Mutating a minibinder against a Trichinella FLYWCH protein

The binder covers a strongly basic surface of a FLYWCH-type domain-containing protein from Trichinella, where helices and loops present arginines and lysines around small nonpolar patches.

Target sequence: MAADLHLVLNNRNKYNLVYEGRVHNLRHTNFEDKQWVCQRVRSGCRGTVYTNLEVNTVLRSTPHSETCTADESVLYRIEKRNTLKRRAGEETKTVPQIYGEECNCASTSLETAGQFPTYKKVKAAMYRSRAKRFPPTASNTPAAGNSSSEKSKAAINTTRLL

The starting design, a helical minibinder of 69 residues: SQLDRLDRFYDLVEDYIDQGDPEAARYMDIYEFVYRERRPGRSFEALAEEYARREGPERAAEMRRLLAR

This is the structural model for those sequences.
């Protein structure tokens, strides 16, 4: 049976592994395998997945804690947030317009209509992505761009959170 | 640096969102307050003290813990 392994980019452009409805961070890579540790390790989950270097085969795994419930929609929500971030950084449409379009598209499927991320949970990600497109400095963050300053109008694609 | 700490704070909030933490929206509100109200010469501790006055000592303690990461 083919392994259901999915790599998704995180906020630092590193990959996380989604496997069996849980998110894992890369802890270690050696010459034979990669060790992925459950994101909930801080809450006491000991779930771990070992994959080959290509991340297409599970070599072994340890179980998640009893309180670490699988979330079958987490992959979908992360992938949609990444799509929203990409569009916010590439397009001239407003962030609310981009969100509305993607949300409306998702609502045409009963399986996904209730799983689309809420605007509050993706708004900052979208504005942060847009601000990187037009920064005056390399360390600019999206939350600064929610200002109504007249000087920031020239950077329309950096319209910001708050 | 303070900018690095703010970026780590944002990353932590995204992790809570991905974990389905029921408090993730509140953590995002805290992040947005810190980002919006920071300015040169104003420490994160000063922001936490202002947040304590607005939202109470428990919410300010949350902010301090999240920023300490």
């Amino acid at each position: 049976m083919a392994a259901d392994l999915h790599l998704v980019l995180n906020n630092r452009n590193k990959y996380n592994l989604v496997y069996e409805g849980r998110v894992h961070n890369l802890r270690h890579t050696n010459f034979e395998d990669k060790q992925w540790v459950c994101q909930r390790v801080r809450s006491g989950c000991r779930g771990t997945v070992y994959t080959n270097l290509e991340v297409n085969t599970v070599l072994r795994s340890t179980p998640h804690s009893e309180t670490c419930t699988a979330d079958e929609s987490v992959l979908y929500r992360i992938e949609k947030r990444n799509t929203l971030k990409r569009r916010a950084g590439e397009e001239t449409k407003t962030v609310p317009q981009i969100y509305g379009e993607e949300c409306n598209c998702a609502s045409t499927s009963l399986e996904t209509a209730g799983q689309f991320p809420t605007y509050k949970k993706v708004k900052a990600a979208m504005y942060r992505s847009r601000a990187k497109r037009f920064p005056p400095t390399a360390s600019n963050t999206p939350a600064a761009g929610n200002s109504s300053s007249e000087k920031s109008k020239a950077a329309i694609n950096t319209t910001r959170l708050l | 640096s303070q900018l690095d700490r703010l970026d780590r704070f944002y990353d932590l909030v995204e992790d809570y969102i991905d974990q389905g933490d029921p408090e993730a929206a509140r953590y995002m509100d805290i992040y947005e307050f810190v980002y919006r109200e920071r300015r040169p010469g104003r420490s994160f501790e000063a922001l936490a003290e202002e947040y304590a006055r607005r939202e109470g000592p428990e919410r300010a303690a949350e902010m301090r813990r999240l920023l300490a990461r």

All structures and outcomes here are computed; nothing is measured. Mutations always belong to the binder, and each trial is compared with the working design, the best so far.

1. Q: What does E14V+D29M+E32I do on helices 1 and 2? A: Predicted affinity decreases sharply, and no reliable pose emerges. The binder gives up salt bridges from Glu14 to target Arg81 and from Asp29 to target Lys120, while the replaced Glu32 lay against target Leu162. Removing three acids probably suits this basic surface poorly.

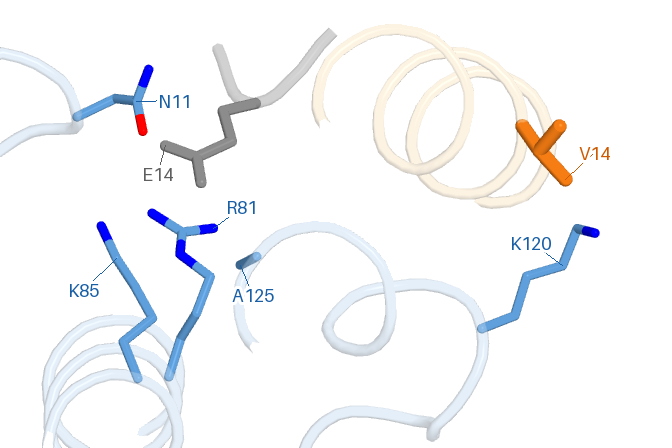
E14V overlaid on the earlier pose, with the old side chain gray, the new one orange, and target residues including Asn11 and Arg81 blue. Dashes in these pictures mark polar contacts in a single prediction; some don't hold up in repeat predictions, and the text doesn't count them.

2. Q: How does R8M+Y10W fare on helix 1? A: It ranks far worse, with its placement uncertain. Binder Arg8 had no steady partner, but Tyr10 nestled among target Asn11, Ala124, Ala125 and Arg128, hydrogen-bonding to the Ala125 backbone. Tryptophan may be too bulky there.

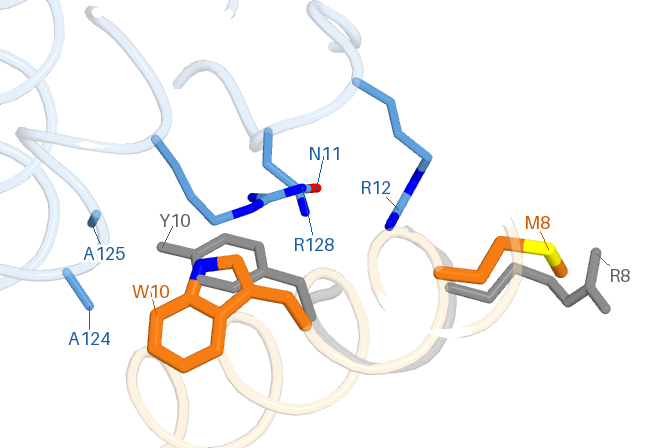
Y10W+R8M near target Asn11, Arg12, Ala125 and Arg128.

3. Q: What follows from R8Q+E32M? A: The variant scores below the working design. Binder position 8 still has no lasting contact, and Met32 rests on target Leu162 as the glutamate did. The contacts do not explain the decline.

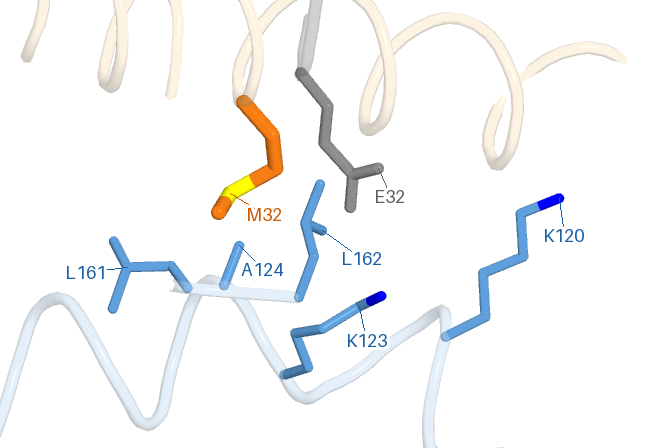
E32M beside target Lys123, Leu161 and Leu162.

4. Q: And the larger side chains of Y10W+M28Y? A: The modelled interaction gets much weaker, leaving no dependable pose. The binder loses the Tyr10 hydroxyl, and a ring replaces Met28, which touched target Ala124. Tryptophan is shared with trial 2, making it a suspect, though neither trial isolates it.

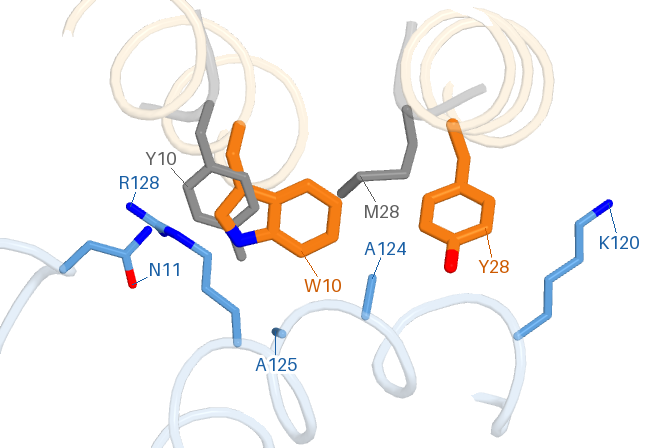
Y10W+M28Y near target Lys120, Ala124 and Arg128.

5. Q: Where does Y35F+R69Q, on helix 2 and the tail, rank? A: It ranks worse. Binder Phe35 finds target Ala124 and Leu162, where tyrosine had no steady contact, and Gln69 removes a positive charge near target Arg42. However, the binder shifts and its Tyr10 leaves target Ala124 and Ala125, which may outweigh those gains.

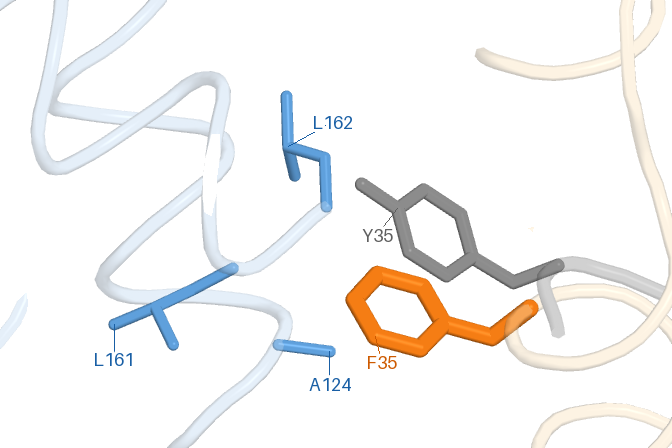
Y35F near target Ala124 and Leu162, with the old binder overlaid on the new pose.

6. Q: What happens with Y31E+R69Q? A: Predicted affinity increases, and this becomes the working design. On helix 2, binder Tyr31's hydrogen bond to target Arg128 becomes a glutamate salt bridge, while Gln69 again removes the like charge near target Arg42. The pose moves: binder Asp11 gains a hydrogen bond to the target Asn11 backbone, and binder Asp7 loses its bridge to target Arg128. Better charge matching plausibly explains the gain.

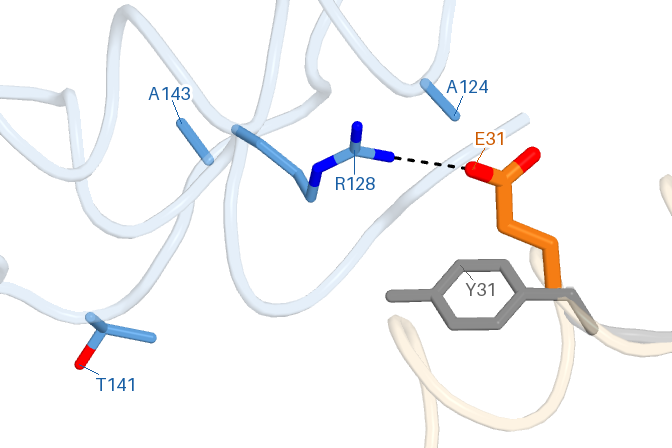
Y31E beside target Ala124 and Arg128.

7. Q: How does D11Y+E14K+Y35F compare? A: It scores far below the working design and cannot be placed reliably. Binder Asp11 bridged to target Arg12, and binder Glu14 to target Arg81, Lys85 and Arg128, so a lysine at 14 probably meets repulsion. The binder also loses the Tyr35 hydroxyl, which had come to bond with the target Tyr127 backbone.

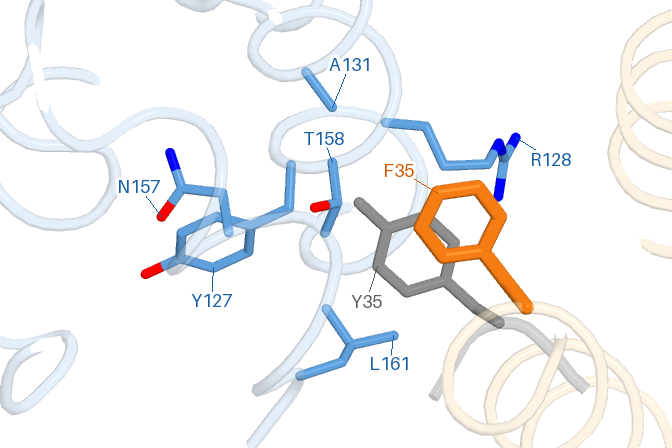
Y35F overlaid on the earlier pose, near target Tyr127, Arg128 and Leu161.

8. Q: What comes of E14F+E32Q? A: Predicted affinity decreases steeply, and the pose is unresolved. Phenylalanine cannot reproduce binder Glu14's salt bridges or its hydrogen bond to target Asn11. That seems more costly than neutralizing binder Glu32, which only leaned on target Leu161.

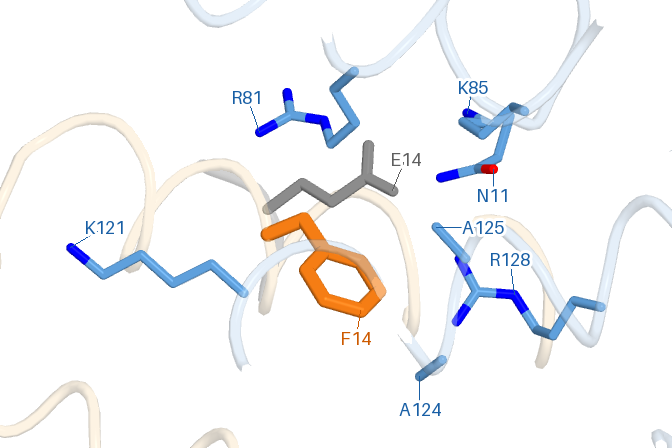
E14F overlaid on the earlier pose, among target Arg81, Lys85 and Arg128.

9. Q: What is the effect of I17A+Q19E+M28Y? A: The ranking is essentially unchanged, so the working design stays. Binder Ala17 loses isoleucine's contact with target Lys121, while binder Glu19 keeps its hold on target Arg40 and adds a salt bridge to target Arg42. Binder Tyr28 lies against target Lys120 and Lys121, as methionine did. Gains and losses may cancel.

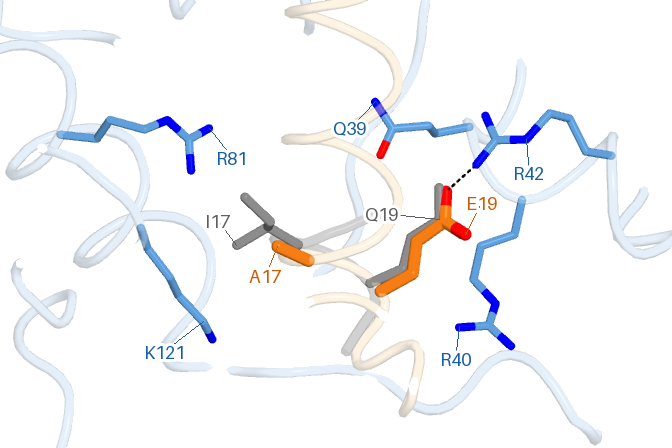
Q19E+I17A near target Arg40, Arg42 and Lys121.

10. Q: How does helix 1 take D11L+E14D? A: The design ranks far worse, with no trustworthy pose. Leucine forfeits binder Asp11's hydrogen bonds to target Asn10 and Asn11 and its bridge to target Arg12. Binder Asp14 keeps the charge but may be too short to reach glutamate's partners.

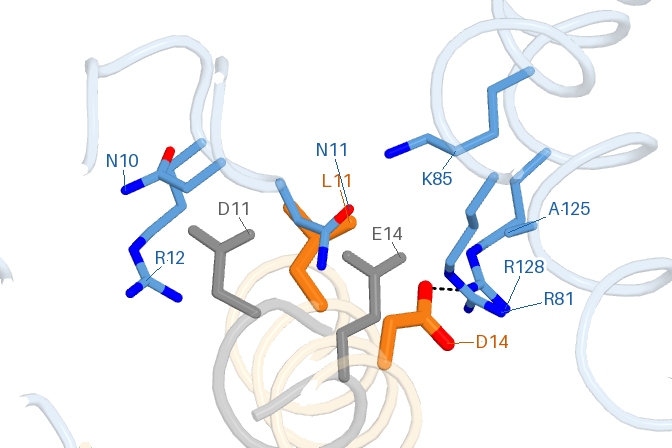
E14D+D11L among target Asn11, Arg12, Arg81 and Lys85.

11. Q: What about Y10E+Y35V+F44I, spread over three helices? A: The modelled interaction gets stronger, and all three mutations carry forward. Binder Glu10 lies against target Arg128 as tyrosine did, and adds a salt bridge. Binder Val35 gives up tyrosine's hydrogen bond but fits against target Tyr127 and Arg128, while binder position 44 has no steady contact before or after. In the shifted pose binder Asp11 also pairs with target Arg128, suggesting that gathering acids around this arginine helps.

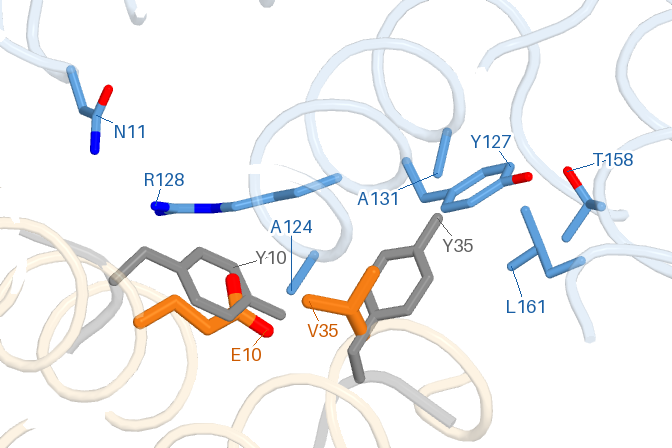
Y35V+Y10E beside target Tyr127 and Arg128.

12. Q: Where does L12T+Q19N, on helix 1, stand? A: It scores above the working design and replaces it. Binder Thr12 only grazes target Arg42, where leucine sat more closely. Binder Asn19 keeps the hydrogen bond to target Gln39 and contact with target Arg40, but drops a backbone hydrogen bond. These thinner contacts offer no clear reason for the gain.

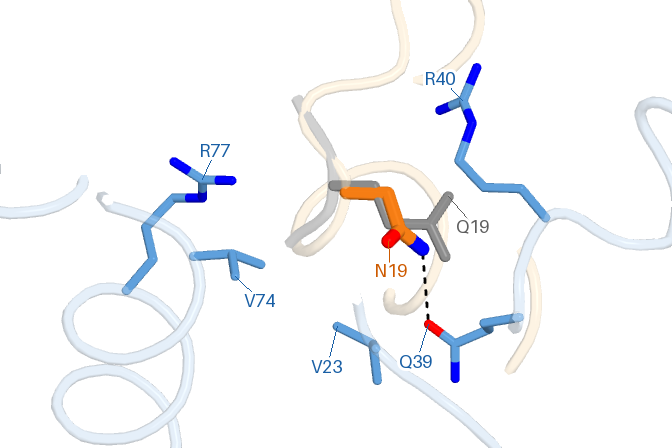
Q19N near target Gln39 and Arg40.

13. Q: What results from M28E+V35Y+R42L? A: Predicted affinity decreases greatly, and no clear pose remains. Binder Met28 lay along target Lys120 and Lys121, and binder Val35 against target Tyr127 and Arg128; the binder's own Arg42, in a loop, had no steady partner. Glutamate may cover the lysines' nonpolar stems poorly, or tyrosine may no longer fit the shifted pose.

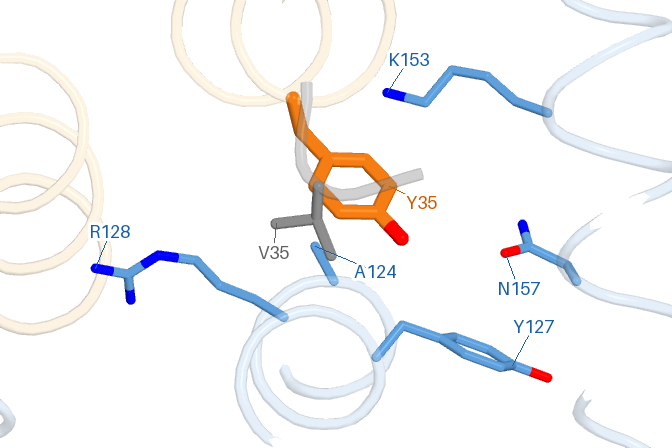
V35Y near target Tyr127, Arg128 and Asn157.

14. Q: How does V35T+R38L+R39Y, on helix 2 and the next loop, perform? A: It ranks far worse, without a convincing pose. Binder Arg38 only brushed target Pro136 and Arg160, and binder Arg39 sat near the latter's like charge, so removing them looks harmless. Threonine's hydroxyl may disturb valine's nonpolar contact, but the cause is uncertain.

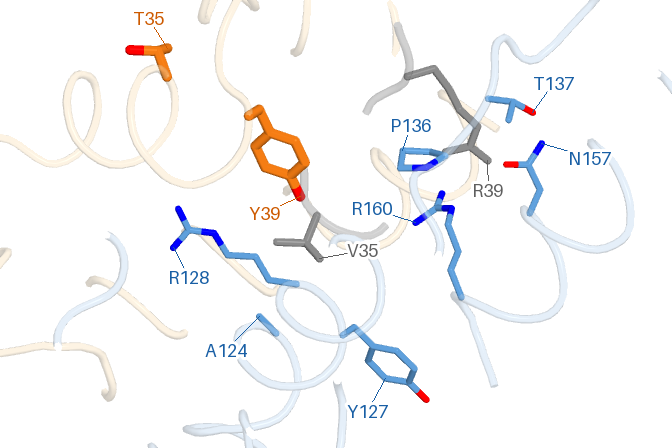
R39Y+V35T overlaid on the earlier pose, near target Tyr127, Pro136 and Arg160.

15. Q: What do the conservative mutations D15E+E31Q+V35I yield? A: The modelled interaction gets weaker. Binder Glu15 stays on target Gln39 and adds a bridge to target Arg42, binder Gln31 stays on target Ala124, and binder Ile35 trades target Tyr127 for Ala124. As the pose shifts, binder Asp7 replaces Asp11 in pairing with target Arg128. New salt bridges evidently do not guarantee a better prediction.

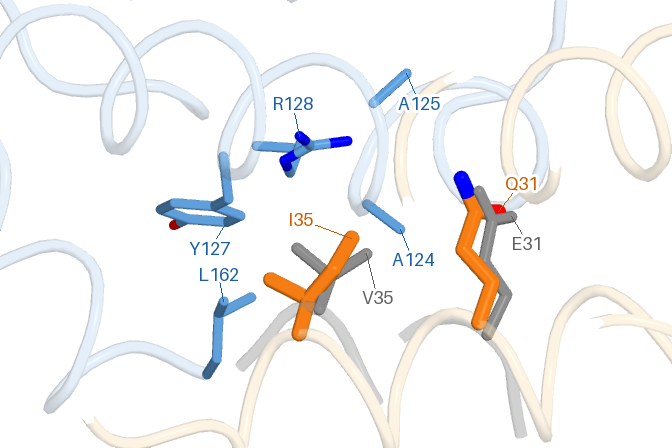
V35I+E31Q beside target Ala124, Tyr127 and Arg128.

16. Q: And D18L+P40A, on helix 1 and the loop after helix 2? A: This scores far below the working design. Binder Leu18 still touches target Ile78 and Arg81 but loses aspartate's salt bridge to the latter, and binder Ala40 lacks proline's contacts with target Pro136 and Thr137. The binder moves, and its Glu14 loses bridges to target Arg81 and Lys85, probably compounding the cost.

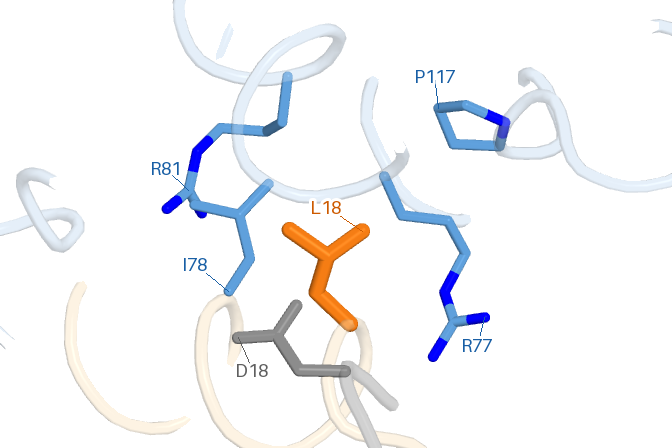
D18L beside target Arg77, Ile78 and Arg81.

17. Q: How does D15V+I17D turn out on helix 1? A: The modelled interaction gets far weaker, and the binder's position is uncertain. Binder Asp15 rested on target Gln39, and binder Ile17 on target Lys121. Alanine at 17 is tolerated within trial 9, so lost bulk seems an incomplete explanation; both new residues may also be poor for the helix.

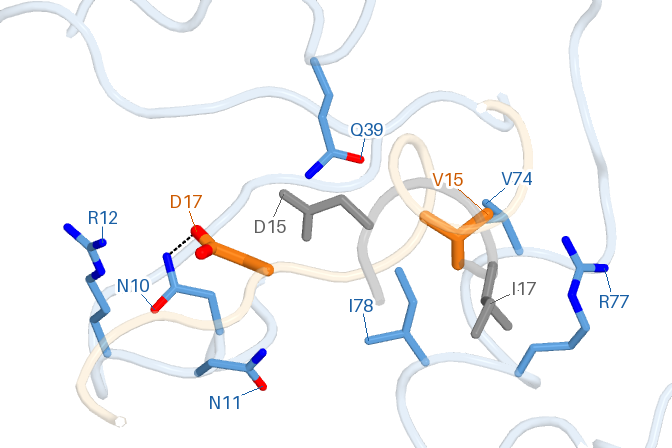
D15V+I17D near target Gln39, Arg77 and Ile78.

18. Q: What does E14L+R42L bring? A: Predicted affinity decreases heavily, with no settled pose. Binder Arg42 had no lasting target contact, whereas binder Glu14 paired with target Arg81, Lys85 and Arg128. Leucine cannot balance those charges, making E14L the likelier cause.

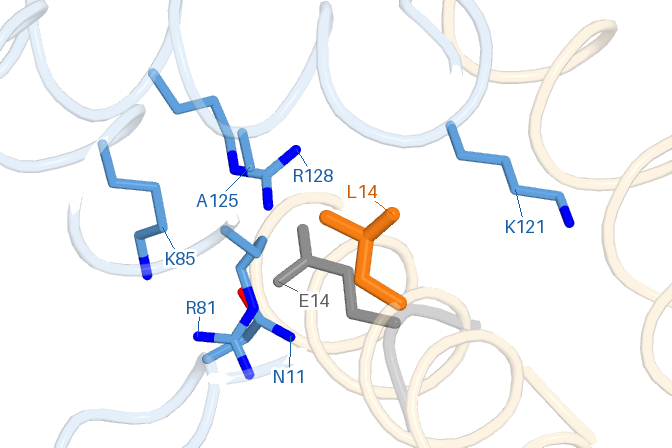
E14L among target Arg81, Lys85 and Arg128.

The best design overall comes from trial 12. It carries Y10E+L12T+Q19N+Y31E+Y35V+F44I+R69Q, ranks far better than the start, and has a confidently predicted interface.

Final sequence: SQLDRLDRFEDTVEDYIDNGDPEAARYMDIEEFVVRERRPGRSIEALAEEYARREGPERAAEMRRLLAQ

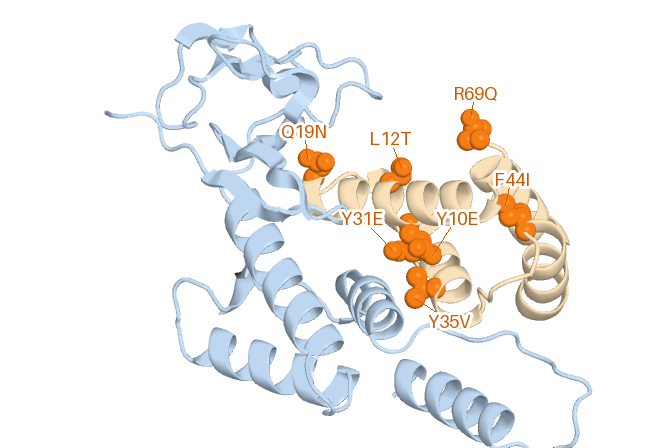
The final complex, with the target pale blue, the binder pale orange, and side chains that differ from the start as orange spheres.

What does this target want from a binder? The predictions favor an acidic face on helix 1: binder Glu10, Asp11, Glu14 and Asp18, facing target Arg12, Arg81, Lys85 and Arg128. Glu14 appears central, since every variant replacing it ranks far worse, though always alongside other mutations. Binder Asn19 offers an amide to target Gln39, and helix 2 adds the acids Glu31 and Glu32, the latter pairing with target Lys123.

Around these charges, the favored design uses modest nonpolar side chains: binder Ile17 and Met28 at target Lys120 and Lys121, binder Val35 at target Tyr127 and Arg128, and binder Pro40 at target Pro136 and Thr137. The predictions argue against replacing the central acids with hydrophobic or basic residues, against tryptophan at binder position 10, and against judging a mutation by one new contact when the whole pose can move.